The target was a C1q domain-containing protein from Potamilus streckersoni, possibly a single domain of it: MAGVCCITPPQDERGYSLKGVKRSPVVPKVAFTATISNTLSGLNNLGQPLVFDDVHLNIGNGYNKQSGLFLAPVSGLYLILMTISTDYSTGPDVVVVRNGSRLCATIPSMNDHLYAGSPCNVIVQLMQGDEVWAKVYSRFATDRIRDGMWSTFSVALLSMDGSTSS

The starting design was an 85-residue minibinder: MTLEEFKEVVKELLKKGLIDEKTAEKLIEKFIKLKELGEDYEYDLRKFYKALKGSIFLVKDGEMTKEEAEKEIENVLRVMEEFLQ

Folding the sequences together gives this model.
């Protein structure tokens, strides 16, 4: 990487200009964070997306709160974070998938009378147009997913493919 | 998880009138068969236990009727049978 930035008025869209230093390409901001408005129960849902309908942030507009899908707007390295919180009843397994292929999964709490969050966090390469979503495996009417800040889903672009080659 | 732990929740279901003795016997039978298949099913056995125990808690809390709990327990039995196929 080139050296330390010296700030000047806009020279081009790649950030800053410093004498004798080639500028790094600007990485677009892509990020979302969403939560769930209401505790979900009676899920009996095999393979449909879990929808995080309470969107707090959606830079790059990759997340669709109606479908529960994140579409990668650019190819690159992404951070994916999901926490699924359950109460003292049962909770479903929730699996983060990329185009249907499993990336990571949560394990619901097995403790009686406790609320607990289970994380599924991964760094992955995505191609533009890849679909990332939370796939629910619920077989029991007792399965519940806690609402509000207790269950969250976030994806953020860390670096864009080709940022060093184009 | 142990057979004794699982039997305790089955006994509680009987006491609460959520299952009959025939259903209790089936639940125990399926648990034993799944346990015999090996450690790969330990997570699932724990989930079956929690679904049964969750039915008791939700009925107590007014979140589930006794009729709904009876249906859920039959569903647990059906899922256990699917794992044995």

The site consisted almost entirely of target loops, spanning Tyr88 to Gly91, Ile107 to Leu114 and Arg139 to Arg144, with Asp93 on a strand. The binder met it mainly through helices 3 and 4. All structures and effects on binding described here came from computation, and none from experiment. Each mutant was made from the template, the best design so far, and compared with it.

## Mutant 1

Changing the binder's leucine 58 to phenylalanine, aspartate 61 to asparagine, glutamate 63 to aspartate and valine 79 to arginine was predicted to diminish binding. The original residues had contacted the target's Thr142, Tyr88, Arg144 and Arg139/Phe140, respectively. No reliable pose emerged, so the cause remained unclear, and the template stayed.

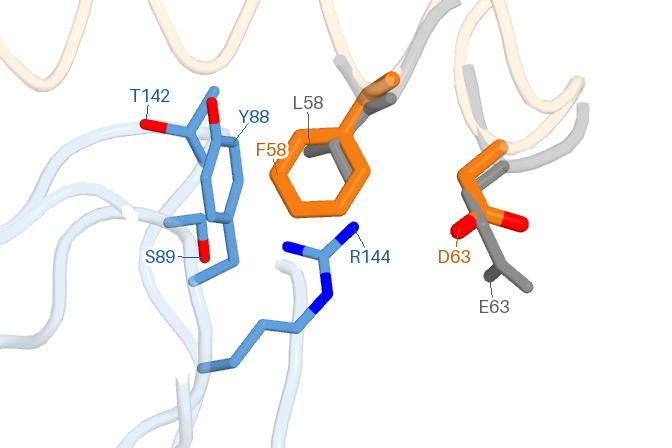
Leucine 58 to phenylalanine and glutamate 63 to aspartate near Tyr88, Thr142 and Arg144, with old side chains gray, new ones orange and target residues blue. The close-ups each come from a single predicted structure, whose polar contacts are dashed; the discussion ignores those that don't recur across predictions.

## Mutant 2

Lysine 50 to asparagine, phenylalanine 57 to methionine, glutamate 63 to leucine and asparagine 75 to serine left predicted binding about unchanged. Asn50 kept a hydrogen bond to the target's Ser89 backbone but traded Ser109 and Met110 for Thr90. Met57 lost the target's His113, and Ser75 lost the hydrogen bond to its Arg139. Leu63 exchanged a salt bridge with the target's Arg144 for packing on Tyr88. New packing may have offset the losses; the template was retained.

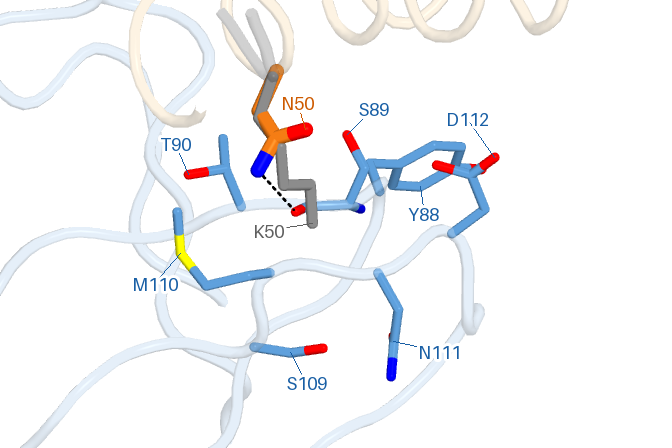
Lysine 50 to asparagine near the target's Ser89, Thr90, Ser109 and Met110.

## Mutant 3

Phenylalanine 48 to threonine and leucine 58 to methionine, both on helix 3, were expected to enhance affinity. Thr48 largely gave up contact with the target's Phe140. Met58 kept Thr142 and also reached the target's Tyr88, against which the binder's Asp61 now packed. Methionine's long, flexible chain may have suited the span between these loops. This became the template.

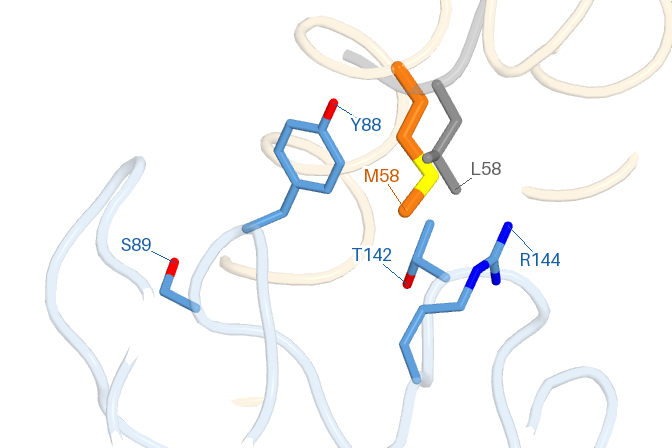
Leucine 58 to methionine beside the target's Tyr88 and Thr142.

## Mutant 4

The predicted effect of glutamate 36 to alanine, arginine 46 to phenylalanine, lysine 47 to arginine and isoleucine 73 to alanine was positive. On helix 3, Phe46 offered a nonpolar partner for the target's Met110. Arg47 lost a hydrogen bond to the target's Gly91 but bridged Asp143 as well as Asp93, and packed on Pro108 and Phe140. The alanines made no lasting target contact. All four mutations were carried forward, their separate contributions unknown.

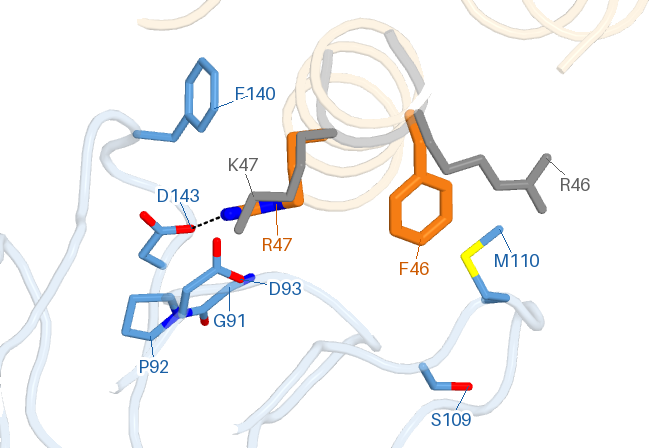
Lysine 47 to arginine and arginine 46 to phenylalanine near the target's Asp93, Met110, Phe140 and Asp143.

## Mutant 5

With arginine 47 to glutamine and aspartate 61 to glutamate, the mutant was expected to be a weaker binder. Neutral Gln47 could not form salt bridges to the target's aspartates, and Glu61 lost the hydrogen bond and packing with its Tyr88. Either loss could have mattered. Neither mutation was kept.

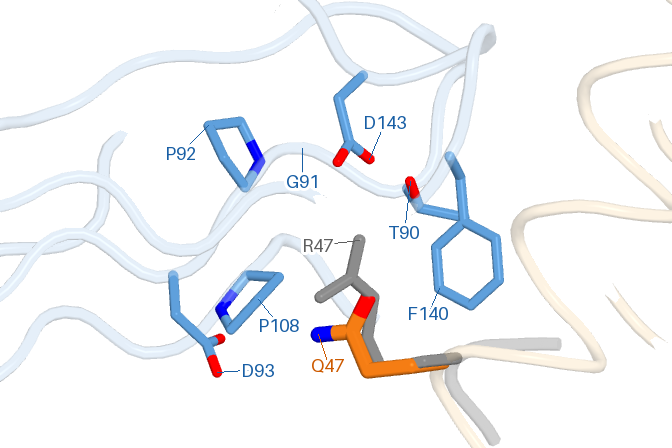
Arginine 47 to glutamine near the target's Asp93 and Asp143.

## Mutant 6

Arginine 47 to lysine with glutamate 63 to lysine was predicted to be damaging. Lys47 retained only the salt bridge to the target's Asp93. In the binder's loop, Lys63 still packed on the target's Tyr88 but lost the bridge to Arg144. Since Leu63 had been tolerated in mutant 2, charge repulsion may have mattered more than the missing bridge. The template stood.

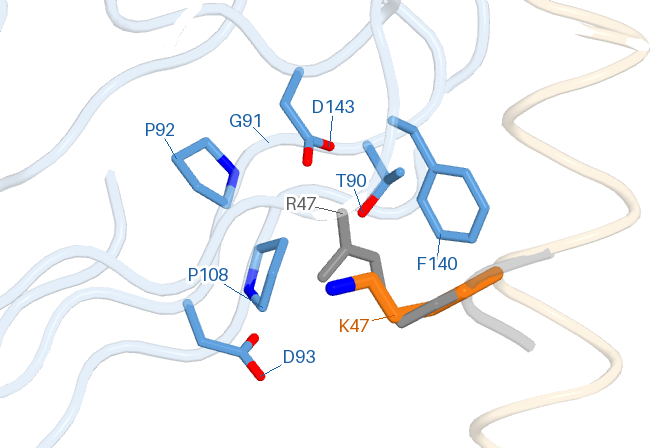
Arginine 47 to lysine near the target's Asp93, Phe140 and Asp143.

## Mutant 7

Glutamate 5 to lysine and alanine 36 to glutamate, a reversion, were predicted to boost binding. On helix 1, previously clear of the target, Lys5 just grazed its Asp112, which gained a hydrogen bond from the binder's Tyr49. Glu36 remained out of contact. More positive charge near Asp112 plausibly helped, and both mutations entered the template.

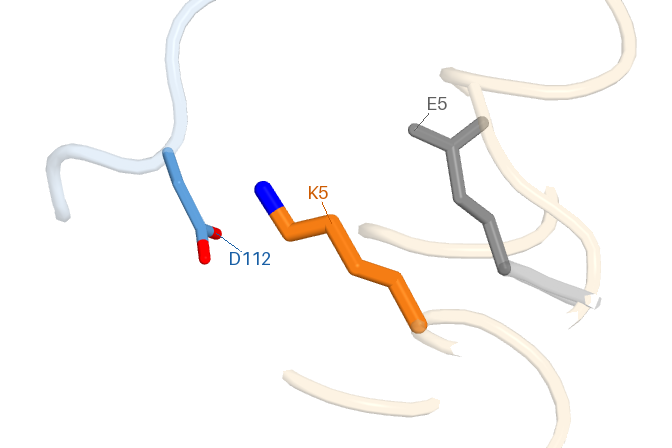
Glutamate 5 to lysine near the target's Asp112.

## Mutant 8

Alanine 51 to glutamine and methionine 58 to leucine were expected to reduce affinity sharply. Ala51 had lain against the target's Phe140, and Met58 against Tyr88, Thr142 and Arg144. Glutamine may have been too large for that spot, though no dependable pose was available to show it. The mutant was dropped.

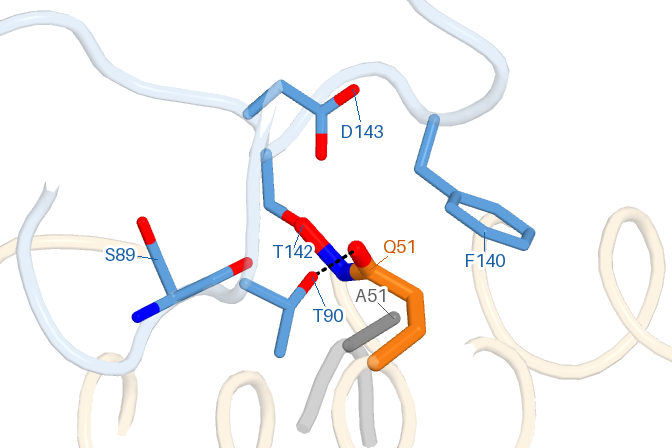
Alanine 51 to glutamine beside the target's Thr90 and Phe140.

## Mutant 9

For arginine 47 to lysine, serine 55 to alanine, phenylalanine 57 to isoleucine and methionine 58 to leucine, the predicted effect was negative. Lys47 traded a salt bridge with the target's Asp143 for a hydrogen bond to the Gly91 backbone. Ile57 still packed on the target's Tyr88, but Leu58 did not, and position 55 remained marginal. The binder's Lys50 also lost a salt bridge to Asp112. These losses probably added up, and the template was unchanged.

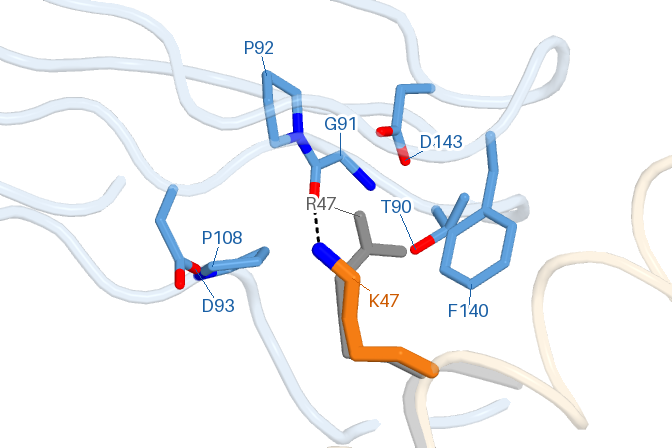
Arginine 47 to lysine near the target's Gly91, Phe140 and Asp143.

## Mutant 10

Isoleucine 19 to alanine, arginine 47 to lysine and phenylalanine 57 to lysine were predicted to be advantageous. Lys47 bridged the target's Asp93 instead of Asp143 and kept its packing on Thr90 and Phe140, suggesting that arginine was not essential. Lys57 packed on the target's Leu114 as well as Tyr88, probably using its long hydrocarbon stem. Position 19, in a loop, stayed off the interface. All three were adopted.

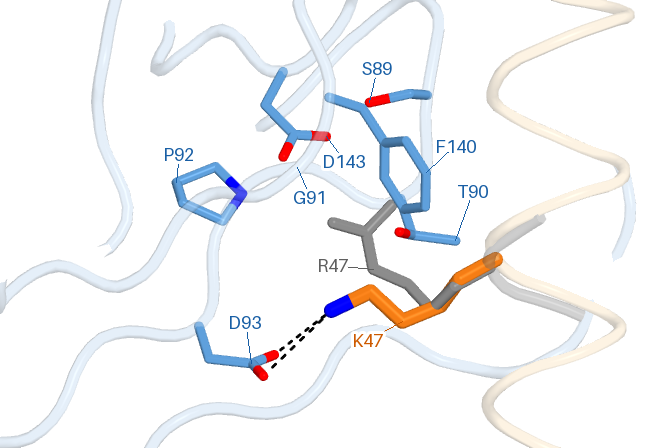
Arginine 47 to lysine near the target's Thr90, Asp93 and Phe140.

## Mutant 11

Lysine 57 to isoleucine with methionine 58 to leucine was predicted to diminish binding greatly. Ile57 lost the target's Leu114, and Leu58 lost its Tyr88. Packing on the target's Thr90 and Asp112 also fell away, suggesting that the shorter, branched side chains changed how helix 3 sat. The template remained.

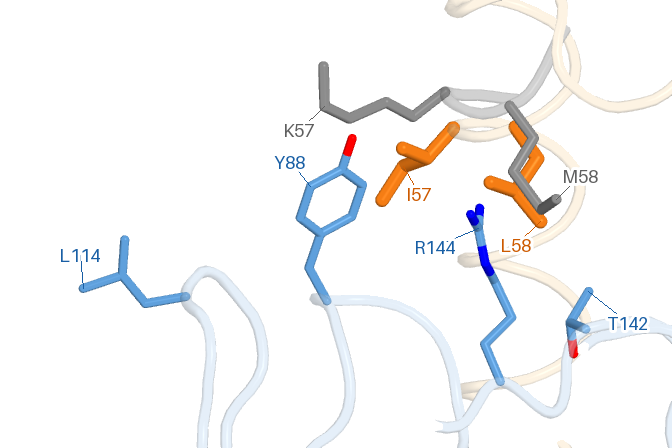
Methionine 58 to leucine and lysine 57 to isoleucine near the target's Tyr88, Leu114 and Thr142.

## Mutant 12

Valine 76 to phenylalanine and phenylalanine 83 to glutamine, on helix 4, had a strongly negative predicted effect. Val76 had packed on the target's Phe140, while Phe83 only brushed Arg139. A ring at position 76 may have crowded Phe140, but the complex could not be modelled reliably. Both mutations were discarded.

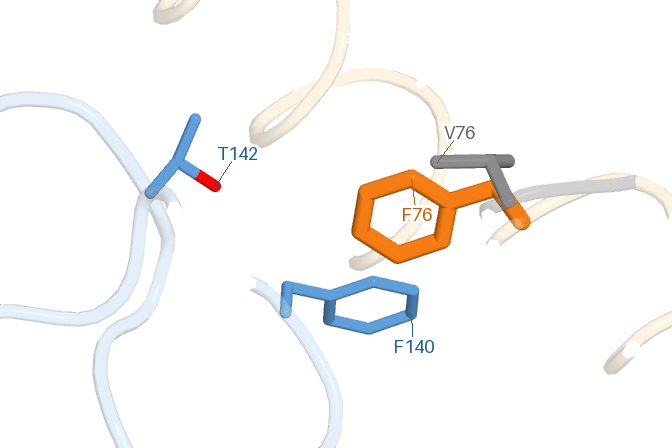
Valine 76 to phenylalanine, overlaid on the template's pose beside the target's Phe140 and Thr142.

## Mutant 13

Glutamate 72 to arginine and phenylalanine 83 to leucine gave what was expected to be a much weaker binder. Glu72, on helix 4, had packed along the target's Phe140 to Thr142 and hydrogen-bonded to Thr142 and the Ala141 backbone. Arginine could hardly accept such bonds, although the pose was too uncertain to confirm this cause. The template was kept.

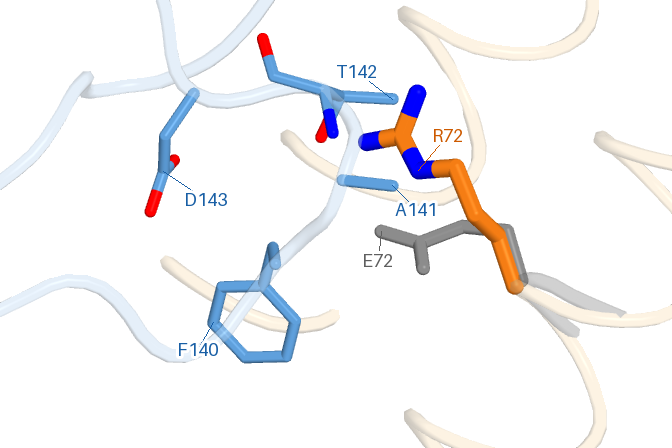
Glutamate 72 to arginine, overlaid on the template's pose beside the target's Phe140, Ala141 and Thr142.

## Mutant 14

Lysine 50 to leucine with aspartate 61 to alanine was predicted to be highly damaging. Lys50 had packed on the target's Ser89 and Thr90 and hydrogen-bonded to the His113 backbone; Leu50 merely packed on Asp112. Ala61 lost the hydrogen bond to the target's Tyr88. New hydrogen bonds from the binder's Lys57 and Glu63 apparently could not compensate, and the mutant was set aside.

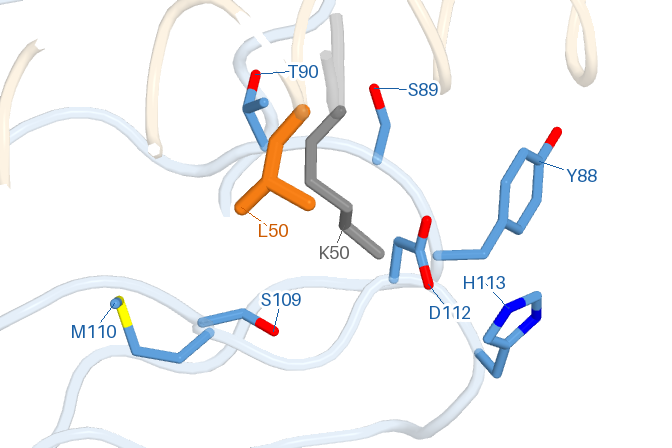
Lysine 50 to leucine near the target's Ser89, Thr90, Asp112 and His113.

## Mutant 15

Lysine 30 to arginine, lysine 57 to glutamate, methionine 58 to leucine and glutamate 70 to lysine were expected to reduce affinity. Positions 30 and 70 lay outside the interface. Glu57 lost the target's Leu114, while Leu58 packed on Tyr88, Thr142 and Arg144. The contacts thus pointed more toward position 57, without settling the cause. None of these mutations was retained.

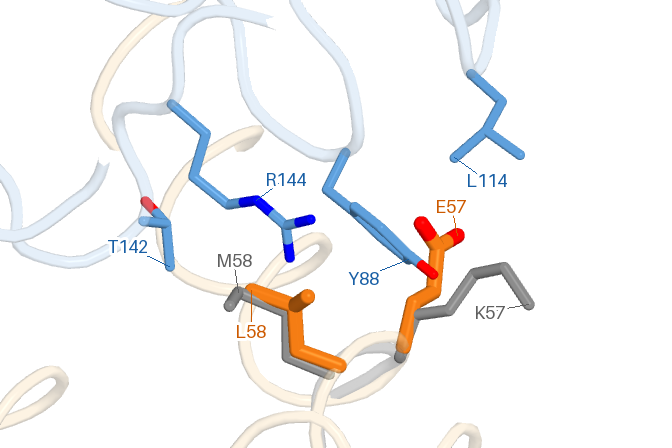
Methionine 58 to leucine and lysine 57 to glutamate near the target's Tyr88, Leu114, Thr142 and Arg144.

## What the predictions favored

Mutant 10 was the best design, with a confidently modelled interface and far stronger predicted binding than the start: MTLEKFKEVVKELLKKGLADEKTAEKLIEKFIKLKELGEDYEYDLFKTYKALKGSIKMVKDGEMTKEEAEKEAENVLRVMEEFLQ

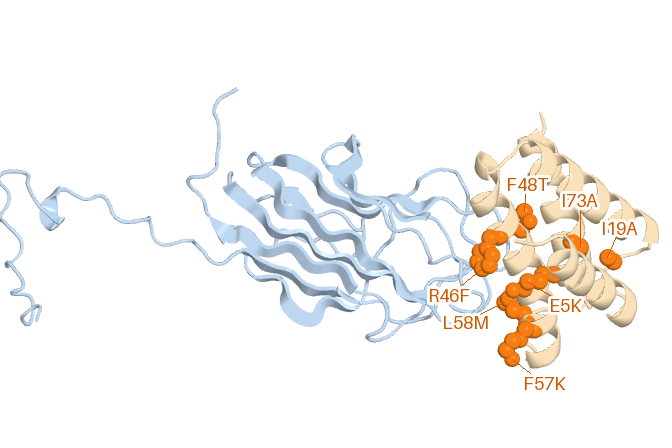
The final complex, with the target pale blue, the binder pale orange and side chains that differ from the start as orange spheres.

No mutation was tested alone, so these preferences are inferences. The predictions favored positive charge facing the target's aspartates: lysine or arginine at binder position 47 near Asp93, and Lys5 and Lys53, supported by Tyr49, around Asp112. The binder's Tyr43 and Phe46 covered the target's Met110, while position 50 appeared to need a hydrogen-bond donor for the loop backbones.

Around the target's Tyr88, long, unbranched Lys57 and Met58 were favored, with Asp61 as a hydrogen-bond partner. Its Phe140 was met by the binder's compact Ala51, Val76 and Val79. The acidic Glu72, Glu82 and Glu63 engaged the target's Thr142, Arg139 and Arg144, respectively.

The changes to avoid, all found in mutants with weaker predicted binding, were larger side chains around Phe140, positive charge at binder position 63 or 72, glutamine at 47, leucine at 50, isoleucine or glutamate at 57, a return to leucine at 58, and replacement of Asp61.